# Mutating a minibinder against a DUF968 domain-containing protein

A helical lysine stands out at the binding site of the target, a DUF968 domain-containing protein: it hydrogen-bonds to the starting minibinder's backbone while nonpolar side chains rest against it. All structures and binding effects described here are computed predictions, not laboratory measurements.

Target sequence: MGGNLANSKAESDYMSAVASLGCIACRKMGYEGTPAEIHHIGNRTMGKRSSNYDTIPLCPIHHRTGPDAVHMNKKVFEAQFGTELELLKETVELLKIWRDSFV

Starting binder: MTLEELFYEILKELGLSEKLISILYSYFSEKAKKMGVSLDPDELSIGQFLFALLDVVDEVAKKYPDDEEIQKFKYYMDNGTEVIKVINRHMQ

Predicted starting complex, target first:
Amino acid sequence: MGGNLANSKAESDYMSAVASLGCIACRKMGYEGTPAEIHHIGNRTMGKRSSNYDTIPLCPIHHRTGPDAVHMNKKVFEAQFGTELELLKETVELLKIWRDSFV
Amino acid sequence: MTLEELFYEILKELGLSEKLISILYSYFSEKAKKMGVSLDPDELSIGQFLFALLDVVDEVAKKYPDDEEIQKFKYYMDNGTEVIKVINRHMQ
């Protein structure tokens, strides 16, 4: 009985690529390359975790600990940086550019 | 509901002709298979849908550079967030 309890290689590779983009919030402030964690956006049915493909990269300060972190105050975070859906779109667009630059 | 029906509903809401949607879906279904993405719409995420759609729109726009509808849609996708909002409403 295996398979569905752990991230697949494809999911892990995707999330690693997301993290290597650097914090999307810092990027909007003009700072590229800030080391980032994976944030799952809140776009699913209540009580369900978002897909590993519905993730954006945030540094610990914007993710968890700062006064404008998404986990501390989502309204403040979104007013400053855009909604989670907007940031997901930007993350996907950056991933496409990133992947194309290695072709 | 099938992935094809979901794809049509989303793109029809965005105002695309049925002809263009049909062309885009033929590419989209192949892209999804190559990415190892489930063709079950209940298992597909917004991010996966958008990633595949961006690739497909770029590809079709390059193949048909004189088709005004695809060029306008590519511009619309590149310059706004309405597409991901529509996807989100349909996909949970």
């Amino acid at each position: 009985m295996g398979g569905n309890l752990a991230n697949s290689k494809a999911e892990s590779d995707y999330m690693s690529a997301v993290a290597s983009l650097g914090c999307i919030a810092c990027r909007k402030m003009g700072y590229e390359g800030t080391p980032a964690e994976i944030h799952h956006i809140g776009n699913r049915t209540m009580g369900k975790r978002s897909s590993n493909y519905d993730t954006i990269p945030l540094c610990p300060i914007h993710h968890r600990t700062g006064p404008d972190a998404v986990h501390m105050n989502k309204k403040v975070f979104e007013a400053q940086f855009g909604t989670e859906l907007e940031l997901l779109k930007e993350t996907v667009e950056l991933l496409k550019i990133w992947r194309d630059s290695f072709v | 509901m099938t992935l094809e029906e979901l794809f049509y509903e989303i793109l029809k809401e965005l105002g695309l002709s049925e002809k263009l949607i049909s062309i885009l879906y033929s590419y989209f279904s192949e892209k999804a298979k190559k990415m190892g993405v489930s063709l079950d719409p209940d298992e597909l995420s917004i991010g996966q849908f958008l990633f595949a759609l961006l690739d497909v729109v770029d590809e079709v726009a390059k193949k048909y550079p004189d088709d005004e509808e695809i060029q306008k849609f590519k511009y619309y996708m590149d310059n706004g967030t309405e597409v991901i909002k529509v996807i989100n409403r349909h996909m949970q």

This lysine, K89, shares a face with target L85, L88, V92, K96 and R99, near loop residues Y53 and D54. Each mutant is compared with the parent sequence, the best design so far.

## 1. Position 44

The mutant with L to I at position 44 is predicted to bind more avidly than the parent sequence. In this binder loop, L44 grazes target R44 and I44 has no lasting partner, so the contacts do not explain the gain. The mutation is kept.

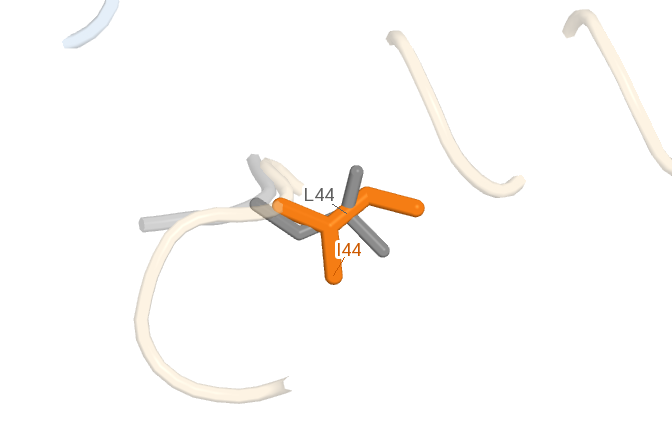
L to I at position 44, with the old side chain gray and the new orange; target residues, blue in close-ups, are too distant to appear. Throughout, dashed lines are the polar contacts of just the one model drawn; the description keeps to bonds found in a majority of the models.

## 2. Position 77

The binder with M to R at position 77 is expected to bind far less avidly than the parent sequence. The backbone hydrogen bond to target K89 survives, but binder I46 leaves target L88. A positive charge may be unwelcome near the target's lysines. M77 stays.

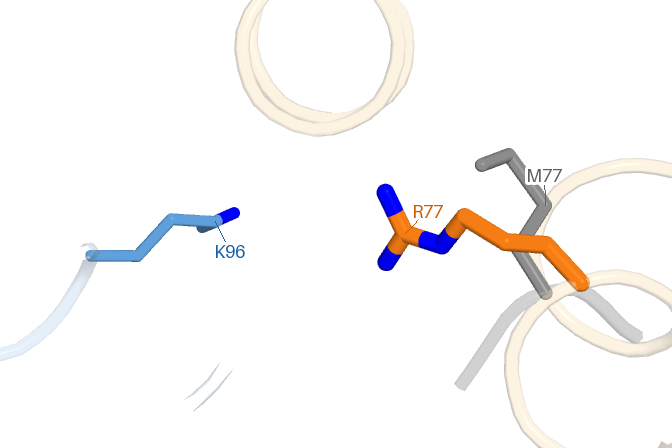
M to R at position 77, with target K96.

## 3. Positions 45 and 80

With S to V at position 45 and G to W at position 80, the binder is predicted to fall far short of the parent sequence. S45 originally hydrogen-bonds to target D54, and the G80 backbone to K89. The mutant cannot be placed reliably, so its contacts are unknown, and it is discarded.

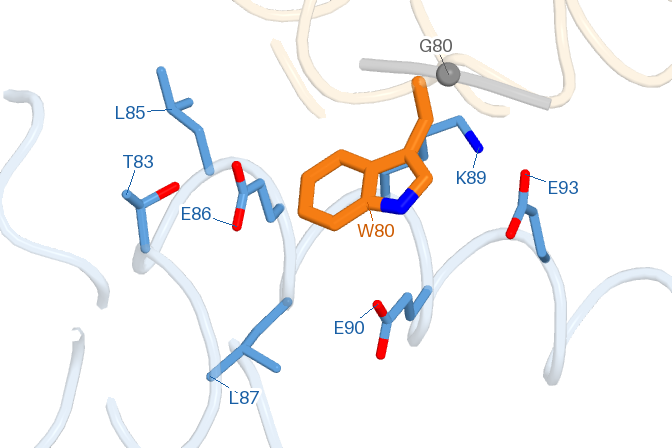
G to W at position 80, overlaid on the parent's pose, with target residues including E86 and K89.

## 4. Position 54

The mutant with L to P at position 54 is modelled as binding far less avidly than the parent sequence. L54 rests against target K96, which proline scarcely reaches. Binder F51 loses target L95 and R99, and the K96 salt bridge shifts from binder D58 to D55. Proline probably distorts the binder's third helix, and L54 stays.

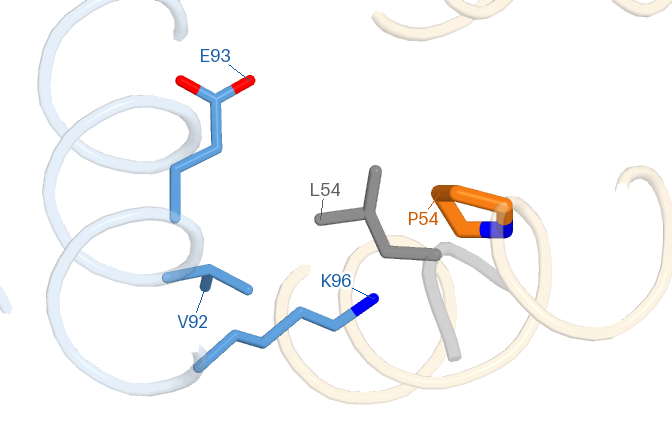
L to P at position 54, with target V92, E93 and K96.

## 5. Positions 54 and 55

The binder with L to W at position 54 and D to Q at position 55 is expected to bind much less avidly than the parent sequence. W54 spreads beyond target K96 to K89 and E93, while Q55 removes a charge near target D100 and lies against R99. Binder M77 loses its hydrogen bond to K89, perhaps through crowding by tryptophan. Neither mutation is kept.

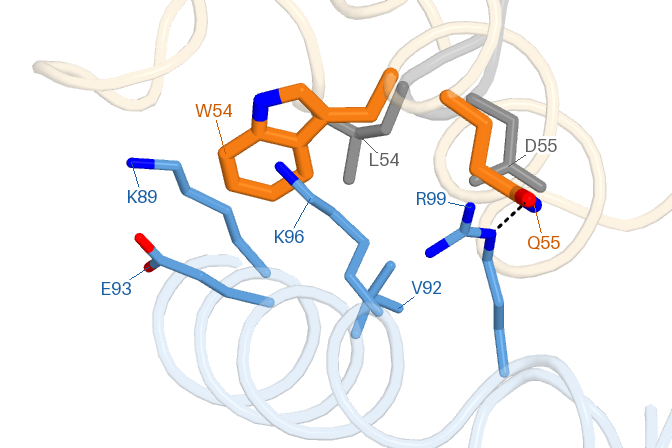
L to W at position 54 and D to Q at position 55, with target K89, E93, K96 and R99.

## 6. Positions 46 and 48

With I to Y at position 46 and Q to A at position 48, the binder is predicted to greatly underperform the parent sequence. Position 46 trades target N43 for L85, while A48 still meets Y53. Binder M35 and V37 also reach Y53, but S45, L50 and F51 lose target D54, V92 and R99, respectively. This suggests an unfavorable shift in seating, and the pair is dropped.

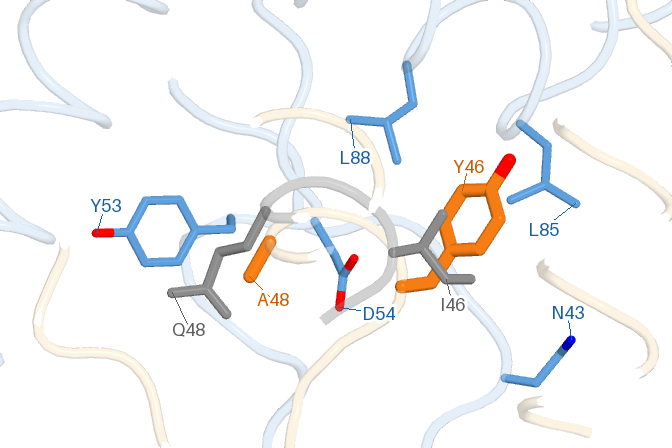
I to Y at position 46 and Q to A at position 48, with target N43, Y53, L85 and L88.

## 7. Positions 45 and 46

The mutant with S to K at position 45 and I to Y at position 46 is expected to bind far less avidly than the parent sequence. No dependable arrangement emerges. Larger side chains may not fit where S45 meets target D54 and I46 meets N43 and L88. The parent stands.

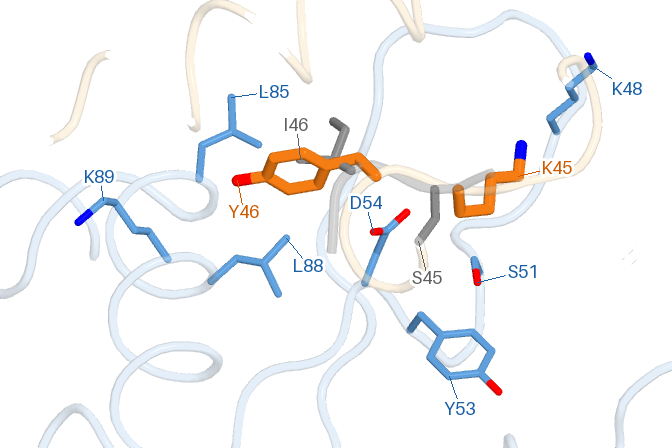
S to K at position 45 and I to Y at position 46, with target Y53, D54, L85 and L88.

## 8. Positions 9 and 47

The binder with E to S at position 9 and G to A at position 47 is predicted to bind more avidly than the parent sequence. Position 9 has no stable target contact either way. A47 retains the backbone hydrogen bond to target D54 and adds packing against Y53; its methyl group may also steady the helix. Binder F51 and D55 engage target K96, although S45 loses its hydrogen bond. Both mutations carry forward.

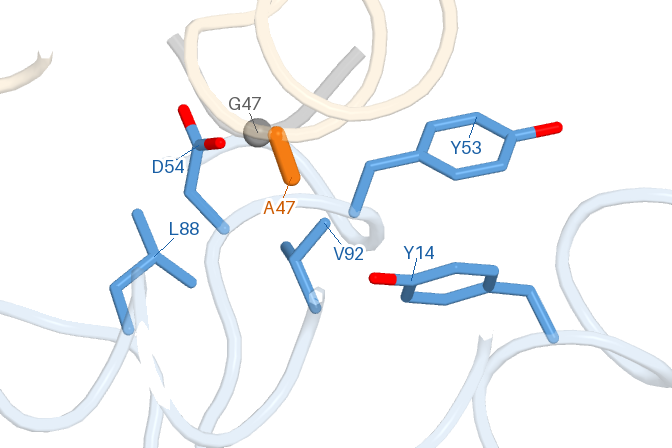
G to A at position 47, with target Y14, Y53, D54, L88 and V92.

## 9. Positions 45 and 47

With S to N at position 45 and A to I at position 47, the binder is expected to trail the parent sequence by a wide margin. S45 only brushes the target loop, whereas A47 sits against Y53 and D54. Isoleucine may be too bulky there, but the mutant's placement is uncertain. Both mutations are discarded.

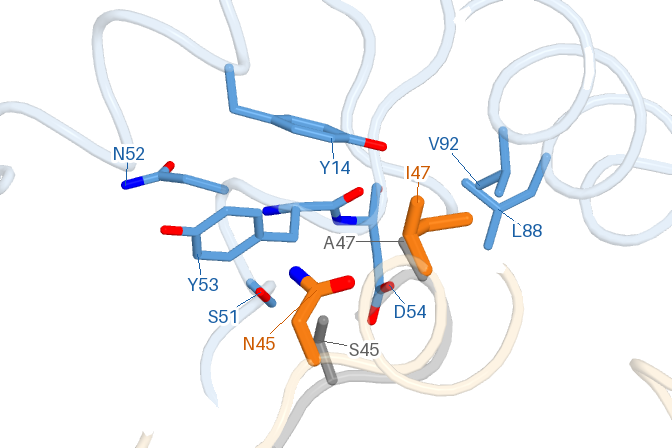
S to N at position 45 and A to I at position 47, overlaid on the parent's pose, with target S51, Y53 and D54.

## 10. Positions 48 and 77

The mutant with Q to E at position 48 and M to L at position 77 is predicted to bind much as the parent sequence does. E48 preserves packing against target Y53, and L77 the backbone hydrogen bond to K89. Binder D78 also bonds to K89, without evident benefit. The parent is retained.

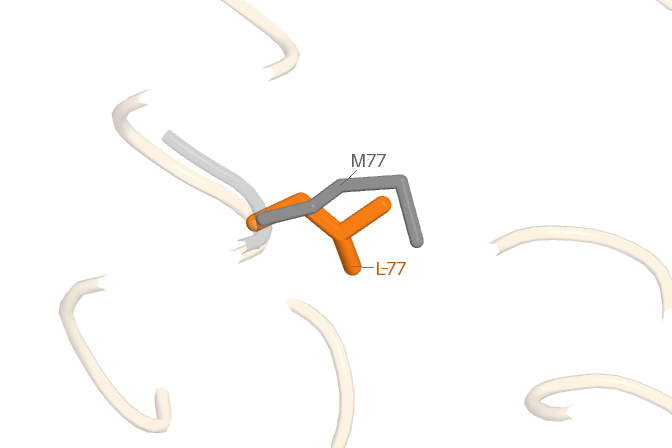
M to L at position 77, with no target residue near enough to draw.

## 11. Positions 51 and 78

The binder with F to M at position 51 and D to S at position 78 is expected to bind more avidly than the parent sequence. M51 gives up target R99 but still covers V92, L95 and K96. S78 removes a negative charge beside target E93, although binder D58 now approaches D100. Flexible packing, local relief of repulsion or both could account for the gain. Both mutations are kept.

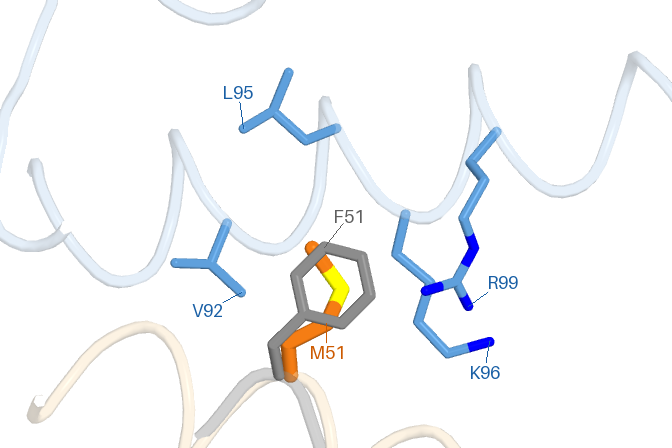
F to M at position 51, with target V92, L95, K96 and R99.

## 12. Positions 46 and 54

With I to E at position 46 and L to E at position 54, the binder is predicted to fall far below the parent sequence. E46 hydrogen-bonds to target N43 but loses L88 and lies near D54. E54 exchanges packing against target K96 for proximity to E93, and binder M51 loses L95 and K96. Lost packing and repulsion between acids probably both contribute. The pair is dropped.

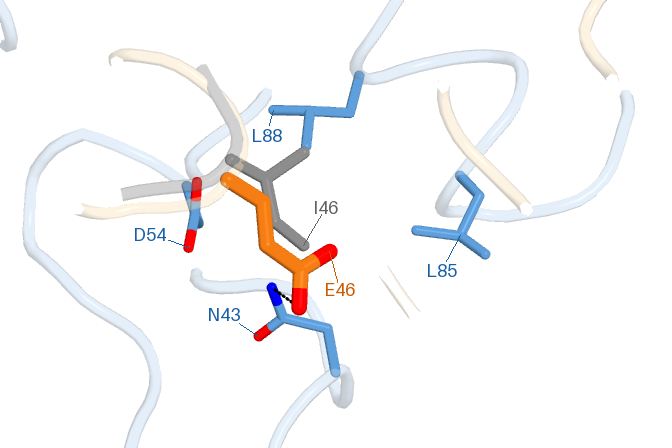
I to E at position 46, with target N43, D54, L85 and L88.

## 13. Positions 77 and 80

The mutant with M to L at position 77 and G to S at position 80 is modelled as binding about as well as the parent sequence. L77 maintains the backbone hydrogen bond to target K89, while S80 merely skims that lysine, suggesting that glycine's bond is dispensable. The parent stands.

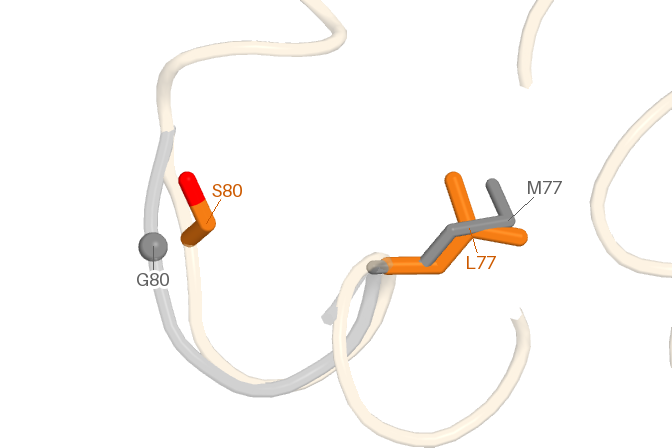
M to L at position 77 and G to S at position 80, with no target residue near enough to draw.

## 14. Positions 54 and 55

The binder with L to Q at position 54 and D to K at position 55 is expected to bind far less avidly than the parent sequence. Q54 hydrogen-bonds to target E93 instead of resting on K96. K55 forfeits the salt bridges to target K96 and R99, and binder M51 moves from L95 and K96 toward Y14. The new contacts apparently cannot compensate, and neither mutation is kept.

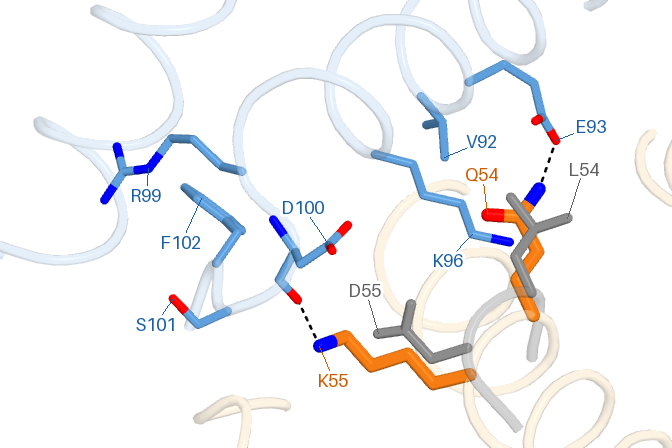
L to Q at position 54 and D to K at position 55, with target E93, K96, R99 and D100.

## 15. Position 88

With N to D at position 88, the binder is predicted to track the parent sequence closely. Both side chains lie against target L85, so their similar shape may matter more than charge. N88 stays.

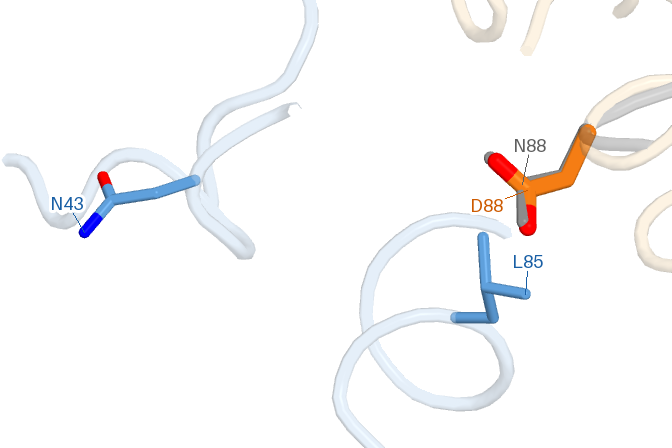
N to D at position 88, with target N43 and L85.

## 16. Positions 45 and 80

The mutant with S to Y at position 45 and G to W at position 80 is expected to bind far less avidly than the parent sequence. Aromatic rings replace small loop residues beside target D54 and K89. Crowding is plausible, but there is no reliable placement to confirm it. The pair is discarded.

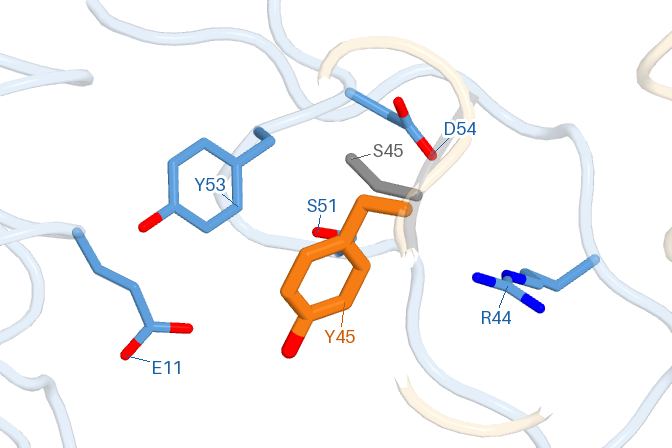
S to Y at position 45, overlaid on the parent's pose, with target E11, R44, S51, Y53 and D54.

## What the target wants from a binder

The best design is mutant 11, predicted to bind far better than the start. It carries S9, I44, A47, M51 and S78.

Final binder: MTLEELFYSILKELGLSEKLISILYSYFSEKAKKMGVSLDPDEISIAQFLMALLDVVDEVAKKYPDDEEIQKFKYYMSNGTEVIKVINRHMQ

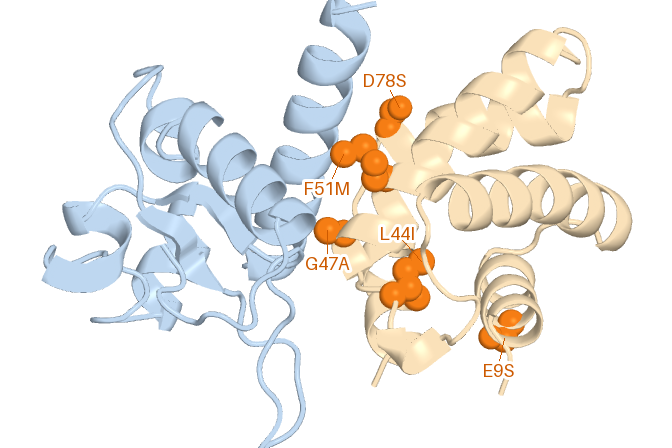
The final complex, with the target pale blue, the binder pale orange and side chains that differ from the start as orange spheres.

The predictions favor an interface centered on the binder's third helix. Nonpolar I46 and small A47 offer backbone hydrogen bonds to target D54, while position 48 meets Y53 as either glutamine or glutamate. Hydrophobic L50, M51 and L54 cover the target helix from K89 to K96, and acidic D55 and D58 pair with K96, D55 also reaching R99. Nearby, binder I84 covers target L85 and L88, and methionine or leucine suits position 77, whose backbone holds K89.

The predictions disfavor proline at binder position 54 and arginine at 77. Less certainly, because the evidence comes from paired mutations, they favor a neutral residue at 78 and argue against replacing S45, adding bulk at 46, 47, 54 or 80, making 46 or 54 polar, or removing the acid at 55.